The target was the maltodextrin import ATP-binding protein MsmX from an unclassified member of the Bacillota, or possibly one domain of it, with the sequence: MGSPQMNFLDATVKVNGAQASLQIGDAVTVPLNAEKSKALIDGGYDGKTVVMGIRPENLSDHPDDLAKSNAIFKAKVNVYELLGAEVFLYFDVNETPITARVDPKTTARPGSEVEFAIDTDKVHVFDKETEKTICN

The starting binder was a nanobody (VHH) of 119 residues: EVQLQESGGGLVQAGGSLRLSCAASGRTTKLRVMGWFRQAPGKEREFVAEIYLSVILTYYADSVKGRFTISRDNAKNTVYLQMNSLKPEDTAVYYCAAALSNSPHWSYWGQGTQVTVSS

Co-folded model of the target and the binder:
Amino acid sequence: MGSPQMNFLDATVKVNGAQASLQIGDAVTVPLNAEKSKALIDGGYDGKTVVMGIRPENLSDHPDDLAKSNAIFKAKVNVYELLGAEVFLYFDVNETPITARVDPKTTARPGSEVEFAIDTDKVHVFDKETEKTICN
Amino acid sequence: EVQLQESGGGLVQAGGSLRLSCAASGRTTKLRVMGWFRQAPGKEREFVAEIYLSVILTYYADSVKGRFTISRDNAKNTVYLQMNSLKPEDTAVYYCAAALSNSPHWSYWGQGTQVTVSS
């Protein structure tokens, strides 16, 4: 079995110089690394809606990840699931259901308002019309 | 509320090819991913391949990489598994499965189709 299925969110591409970022509604701005930025700029995606993919294990509420992240959003946890030694948190971002696989020591529970760090180096971007990968 | 129907199983000689189909019906607009699992007699069910329905993204078990190809036809709500260079070890019941966009779990399963690879 593959790892937990990837999350997908619509995002608007914002370019400033050599930097591209993904805007997820009013929830978070996701700055992209140089390689991903180049792919979006070269592809002509500035101002366009794309699909951002992020695997559950690349979303974290751990304080160490929060402290070093440049892309943090808040979400209300809907469901907490312990499955073996893994903890899954389920929540919505702009009405899109999202799953995070977090450190088992999390204190998050249903009803908690939780900050999540996105590992921006692990973001995937897809063309919304062609569904093809723009960058990984 | 989603029903999955496999077809295309059968008997084939080693080295041969076979194409499985899985048609989804019902409330298919919320499906995120479809895939194939297989179960040989006396063994646990194992993952074979998966394909995402709204982006071009596939994953394969190591044992089938390079030999099997998963594809989709979204207009027909159907996924396919092209199985080439078949080996006796590929003999199993192949199950189609699907997962909703709001869950990491494979919630829907077909009844399975038998694939037998003779040496």
């Amino acid at each position: 079995m593959g790892s937990p299925q990837m999350n997908f969110l619509d995002a608007t591409v914002k370019v400033n110089g050599a930097q591209a970022s993904l805007q997820i509604g009013d929830a978070v701005t996701v700055p992209l690394n140089a390689e991903k930025s180049k792919a979006l700029i070269d592809g002509g995606y500035d101002g366009k809606t794309v699909v951002m993919g992020i695997r559950p294990e690349n979303l974290s509420d751990h304080p160490d990840d929060l402290a070093k992240s440049n892309a943090i959003f808040k979400a209300k946890v809907n469901v907490y699931e312990l499955l073996g030694a893994e903890v899954f948190l389920y929540f919505d971002v702009n009405e899109t259901p999202i799953t995070a696989r977090v450190d088992p020591k999390t204190t998050a529970r249903p009803g908690s308002e939780v900050e999540f760090a996105i590992d921006t180096d692990k973001v995937h971007v897809f063309d919304k019309e062609t569904e093809k990968t723009i960058c990984n | 509320e989603v029903q999955l129907q496999e077809s295309g199983g059968g008997l084939v000689q080693a080295g041969g090819s076979l194409r499985l189909s899985c048609a989804a019906s019902g409330r298919t607009t919320k499906l995120r991913v479809m895939g194939w699992f297989r179960q040989a007699p006396g063994k646990e069910r194992e993952f074979v391949a998966e394909i995402y329905l709204s982006v071009i993204l596939t994953y394969y078990a190591d044992s089938v990489k390079g030999r099997f190809t998963i594809s989709r036809d979204n207009a027909k709500n159907t996924v396919y598994l092209q199985m080439n260079s078949l080996k006796p070890e590929d003999t199993a019941v192949y199950y189609c499965a699907a997962a909703l966009s709001n869950s990491p779990h494979w919630s829907y399963w077909g009844q399975g189709t038998q694939v037998t690879v003779s040496s």

The site comprised the target's N-terminal segment, from Met1 to Phe8, strand residues including Glu81, Leu83, Tyr90 and Phe126, and loops bearing Arg55 and Glu131. The nanobody's CDR2 lay across Met6, Phe8 and Phe126, its CDR1 met the N-terminal segment, and its CDR3 reached Glu81 and Tyr90. Numbering is sequential along each chain and follows no antibody scheme. All structures and effects on binding described here were computed by a predictive model, and none was measured experimentally. Each round introduced one mutation into the parent sequence, meaning the best design up to that point.

In the first round, Leu53Arg in CDR2 was predicted to leave binding essentially unchanged. The leucine had no stable contact with the target, and the arginine only grazed target Glu131. Opposite charges apparently gained little from so marginal an encounter, and the mutation was not retained.

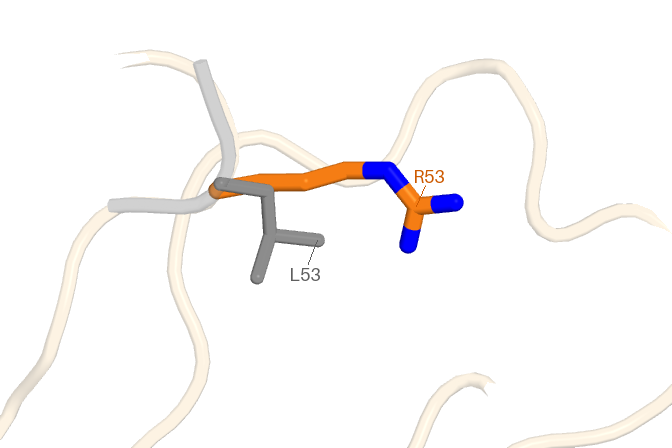
Leu53Arg is shown with the old side chain in gray and the new one in orange, with no target residue (blue in other close-ups) near enough to be drawn. These views use one predicted model apiece and draw its polar contacts as dashes; some don't hold up in repeat predictions, and the text doesn't count them.

The second round tested Tyr52Asn, also in CDR2, which was computed to be strongly unfavorable. The tyrosine had rested against target Gln5, Met6 and Phe8 and formed a hydrogen bond to the Met6 backbone. The variant could not be placed reliably on the target, so its contacts were unknown, but a short amide probably could not replace the broad surface of the ring. Tyr52 was kept.

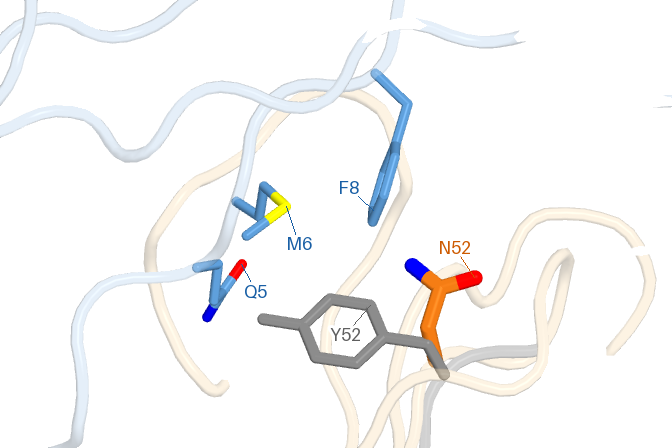
Tyr52Asn is shown with target Gln5, Met6 and Phe8.

Val55Ile, in the third round, was predicted to weaken binding and was discarded. This CDR2 valine sat against the rings of target Phe8 and Phe126, and no dependable binding geometry emerged for its replacement. Since isoleucine is likewise hydrophobic and branched, a lack of room for the additional carbon was a plausible cause.

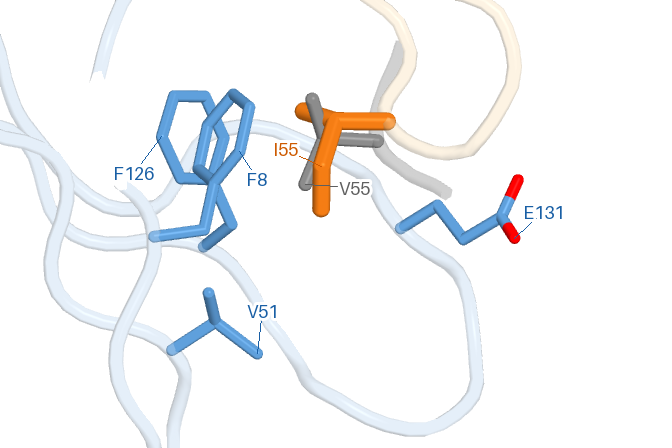
Val55Ile is shown among target Phe8, Val51, Phe126 and Glu131.

The fourth round introduced Pro104Trp into CDR3, and predicted binding fell sharply. The proline had lain against target Tyr90, whereas the position of the tryptophan variant remained uncertain. The indole may have been too bulky, or the loop may have depended on the backbone restraint of proline. The round could not separate these explanations, and the parent sequence stood.

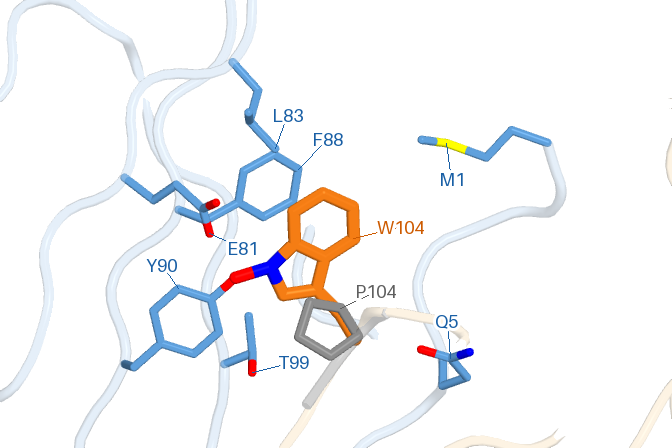
Pro104Trp is shown with nearby target residues, including Gln5, Phe88, Tyr90 and Thr99.

In the fifth round, Tyr52Trp was computed to be highly unfavorable and was rejected. No trustworthy complex was obtained to compare with the tyrosine's contacts at target Gln5, Met6 and Phe8. Aromatic character alone appeared insufficient, perhaps because the larger indole fitted poorly and presented its hydrogen bond donor in a different place.

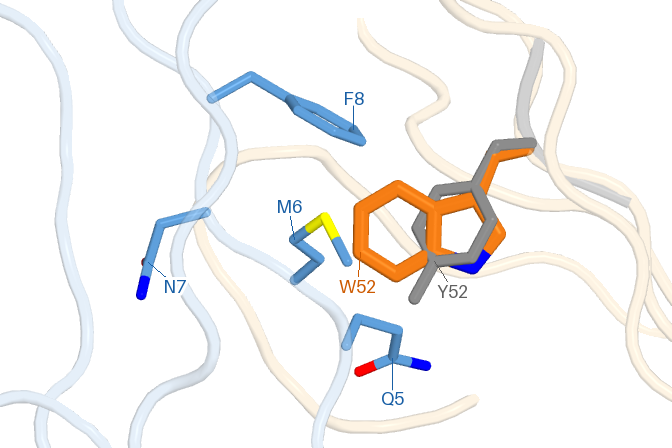
Tyr52Trp is shown laid onto the pose of the earlier design, beside target Gln5, Met6, Asn7 and Phe8.

Ala99Phe, in CDR3, made no appreciable difference to predicted binding in the sixth round. Both side chains contacted target Gln5. Elsewhere, binder Glu50 gained a hydrogen bond to that glutamine, while binder Arg32 lost its contact with target Phe8. The position seemed to accommodate a ring without net benefit, and alanine remained.

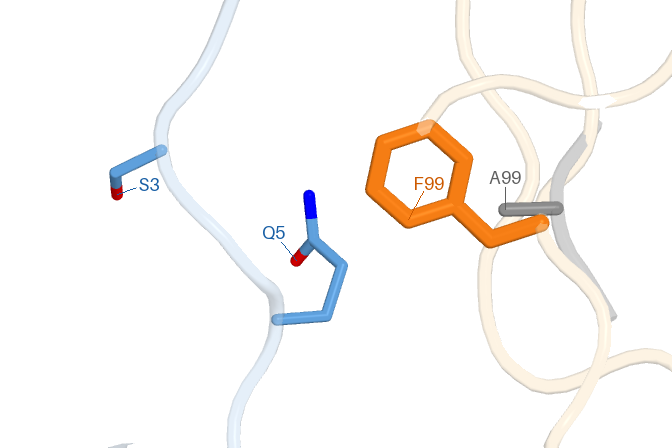
Ala99Phe is shown with target Ser3 and Gln5.

The seventh round brought Tyr59Pro in CDR2, which was computed to be roughly neutral. The tyrosine had leaned on target Arg55 and hydrogen-bonded to it, whereas the proline contacted target Met1. Either the new contact compensated or the interaction with Arg55 contributed little. The mutation was not carried forward.

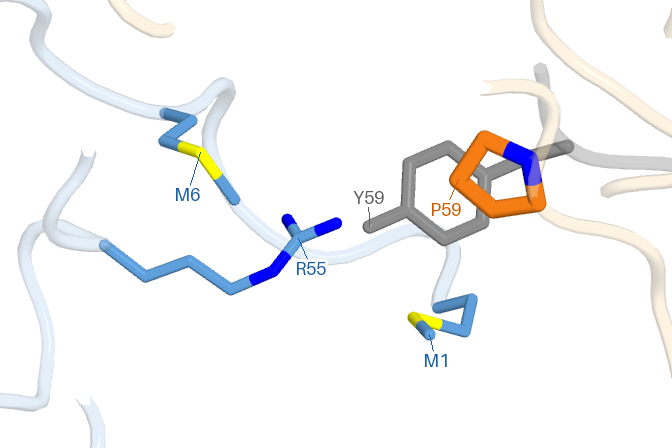
Tyr59Pro is shown with target Met1, Met6 and Arg55.

Tyr52Arg, in the eighth round, was predicted to weaken binding greatly and was dropped. The model did not settle on a credible arrangement for this variant. Although arginine can donate hydrogen bonds, its flexible, charged side chain was presumably a poor substitute for a flat ring beside the nonpolar side chains of target Met6 and Phe8.

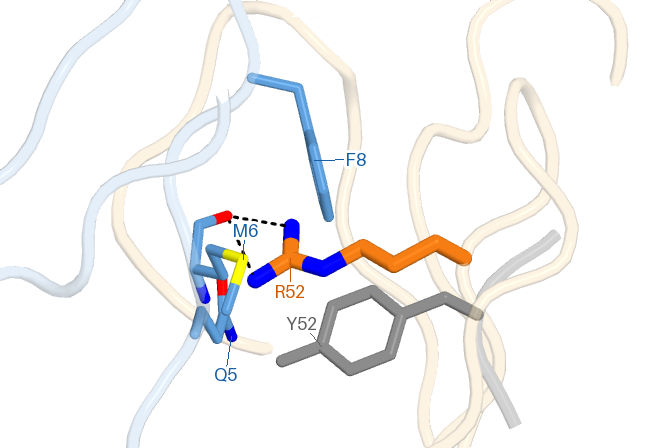
Tyr52Arg is shown beside target Gln5, Met6 and Phe8.

In the ninth round, Ser54Ile in CDR2 was computed to be favorable. The serine had only brushed target Phe8 and Glu131, while the isoleucine settled against the Phe8 ring. Exchanging a small polar group for a larger aliphatic one probably extended the hydrophobic patch that binder Tyr52 and Val55 already formed around that ring. The Ser54Ile variant became the parent sequence.

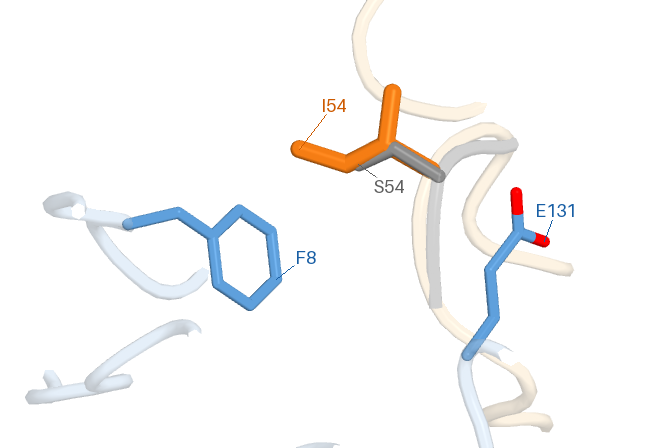
Ser54Ile is shown with target Phe8 and Glu131.

The tenth round added Leu57Phe, in CDR2, and binding was predicted to weaken. The leucine contacted target Met6 in the parent sequence, and the phenylalanine reached His124 and Phe126 as well. Binder Glu50 gained a salt bridge with target Arg55, and the binder's Ile56 backbone gained a hydrogen bond to target Thr133. However, binder Tyr59 lost its hydrogen bond to Arg55, and binder Phe47 and Pro104 parted from target Met1 and Pro4, respectively. The ring seemed to win local contacts by displacing other parts of the interface, and leucine was retained.

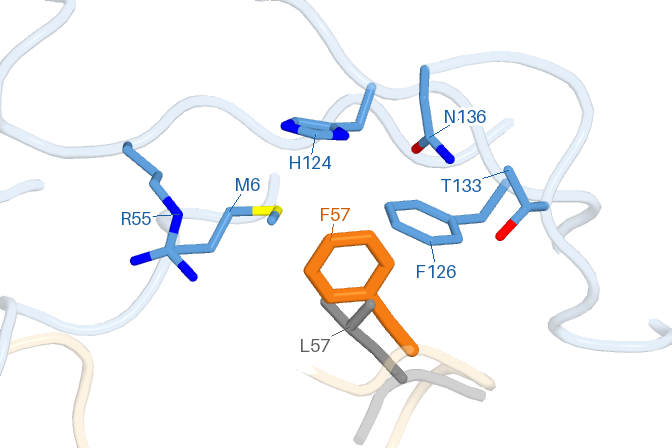
Leu57Phe is shown with target residues including Met6, Arg55, His124, Phe126 and Thr133.

Tyr59Phe was computed to be unfavorable in the eleventh round and was set aside. The tyrosine had contacted target Met1 and Arg55, but the phenylalanine lacked its hydrogen bond and scarcely reached Arg55. Among other shifts, the hydrogen bond from binder Tyr52 moved from the backbone of target Met6 to that of Pro4. Proline had been tolerated at position 59, albeit in an earlier parent sequence, so the missing hydroxyl was an incomplete explanation, and the wider rearrangement may have mattered more.

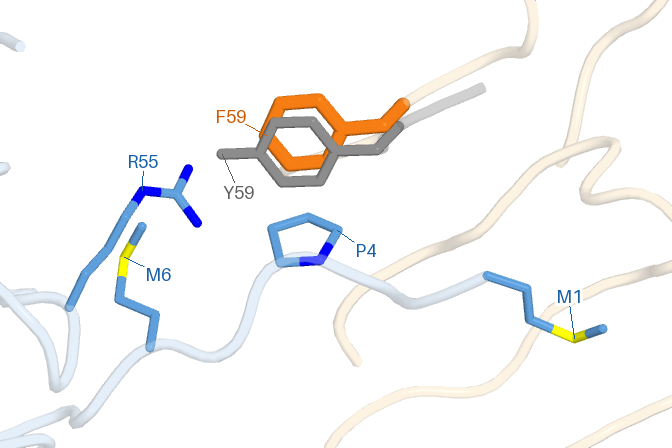
Tyr59Phe is shown with target Met1, Pro4, Met6 and Arg55.

In the twelfth round, the CDR3 mutation His105Tyr was predicted to weaken binding. Like the histidine, the tyrosine lay against target Glu81 and hydrogen-bonded to it, and it also reached target Leu83. Binder Pro104 meanwhile lost contact with target Thr99. These small differences did not clearly account for the result. Histidine stayed in place.

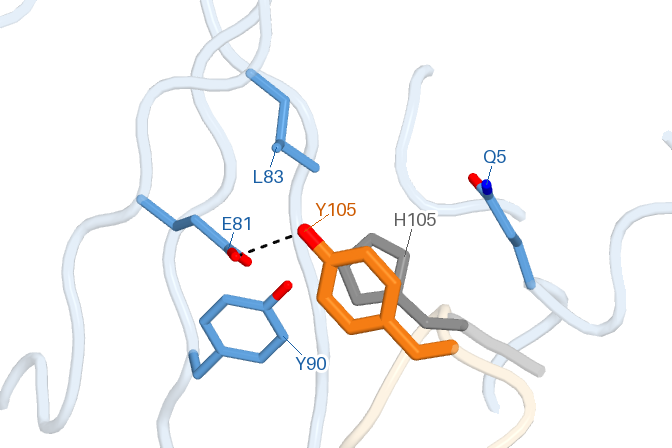
His105Tyr is shown with target Gln5, Glu81, Leu83 and Tyr90.

The thirteenth round tested Val33Ala in CDR1, which was predicted to strengthen binding. The valine had pressed against target Gln5, whereas the alanine made only glancing contact. Binder Glu50 and Tyr52 both gained hydrogen bonds to Gln5, and framework Phe47 gained a contact with target Gly2. Removing two methyl groups plausibly gave the glutamine's amide room to reach polar partners. Val33Ala joined Ser54Ile in the parent sequence.

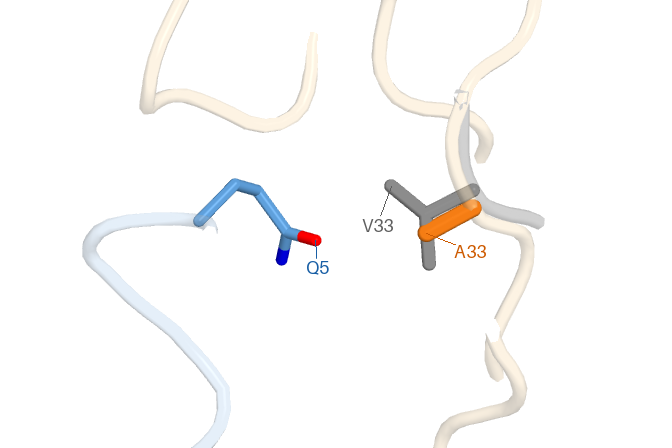
Val33Ala is shown next to target Gln5.

Tyr52Phe, in the fourteenth round, was computed to be strongly unfavorable. The ring still met target Met6 and Phe8, but the hydrogen bonds to Gln5 and the Met6 backbone disappeared with the hydroxyl. The bonds from binder Arg32 to Met6 and from binder Glu50 to Gln5 were also lost, and new contacts with Gln5 from binder Arg32 and Ser103 apparently did not compensate. This suggested that the hydroxyl organized a polar network around it, and tyrosine was kept.

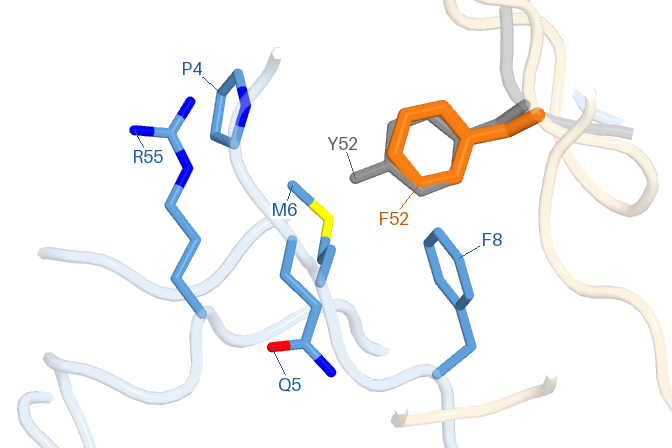
Tyr52Phe is shown with target Pro4, Gln5, Met6, Phe8 and Arg55.

The fifteenth round applied Leu57Phe to the updated parent sequence, where it was predicted to weaken binding severely. The phenylalanine preserved the leucine's contacts with target Met6 and Phe126 and added His124, while binder Glu50 and Ile56 gained the same interactions as in the tenth round. Binder Tyr59, however, lost its hold on target Arg55 entirely, and binder Asn102 separated from target Pro97. The larger side chain again appeared to shift the interface, and it was rejected.

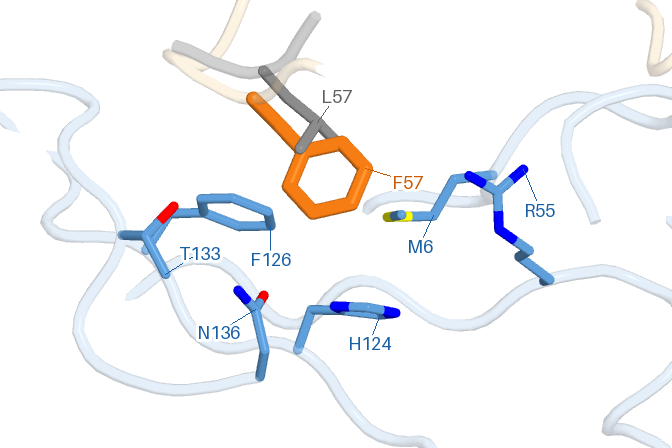
Leu57Phe is shown in the updated parent sequence, with target residues including Met6, Arg55, His124 and Phe126.

The best design overall carried Val33Ala and Ser54Ile and was computed to be far more favorable than the starting nanobody, although its interface was predicted with only moderate confidence. Its sequence was: EVQLQESGGGLVQAGGSLRLSCAASGRTTKLRAMGWFRQAPGKEREFVAEIYLIVILTYYADSVKGRFTISRDNAKNTVYLQMNSLKPEDTAVYYCAAALSNSPHWSYWGQGTQVTVSS

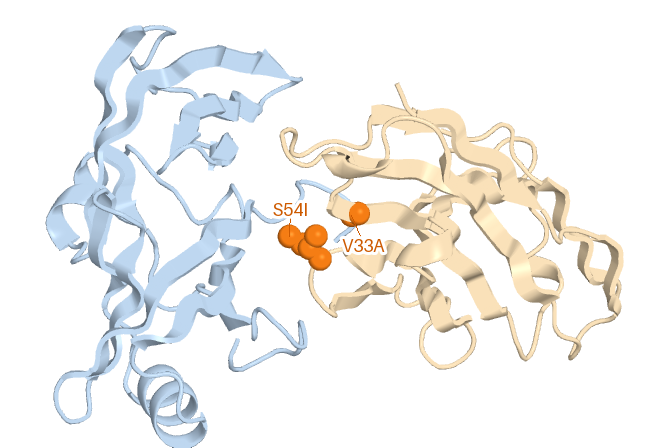
The whole final complex is shown with the target in pale blue, the binder in pale orange and the side chains introduced by Val33Ala and Ser54Ile as orange spheres.

Taken together, the predictions favored a binder that combined hydrogen bonds to target Gln5 and the Met6 backbone with closely fitted hydrophobic cover over Met6, Phe8 and Phe126. Binder Tyr52 served both roles and seemed to need its ring as well as its hydroxyl. Around it, the preferred side chains were aliphatic and of particular sizes: isoleucine at 54, valine at 55, leucine at 57 and a small alanine at 33. In CDR3, proline at 104 near target Tyr90 and histidine at 105 beside target Glu81 were each preferred to the one alternative tried. Binder Arg32 bonded to the target's Met6 backbone, and binder Ile56 and Arg72 engaged target Glu131, but these positions were never varied. The predictions argued against replacing Tyr52, enlarging positions 55, 57, 104 or 105, or placing phenylalanine at 59, and they offered no advantage for arginine at 53, proline at 59 or phenylalanine at 99.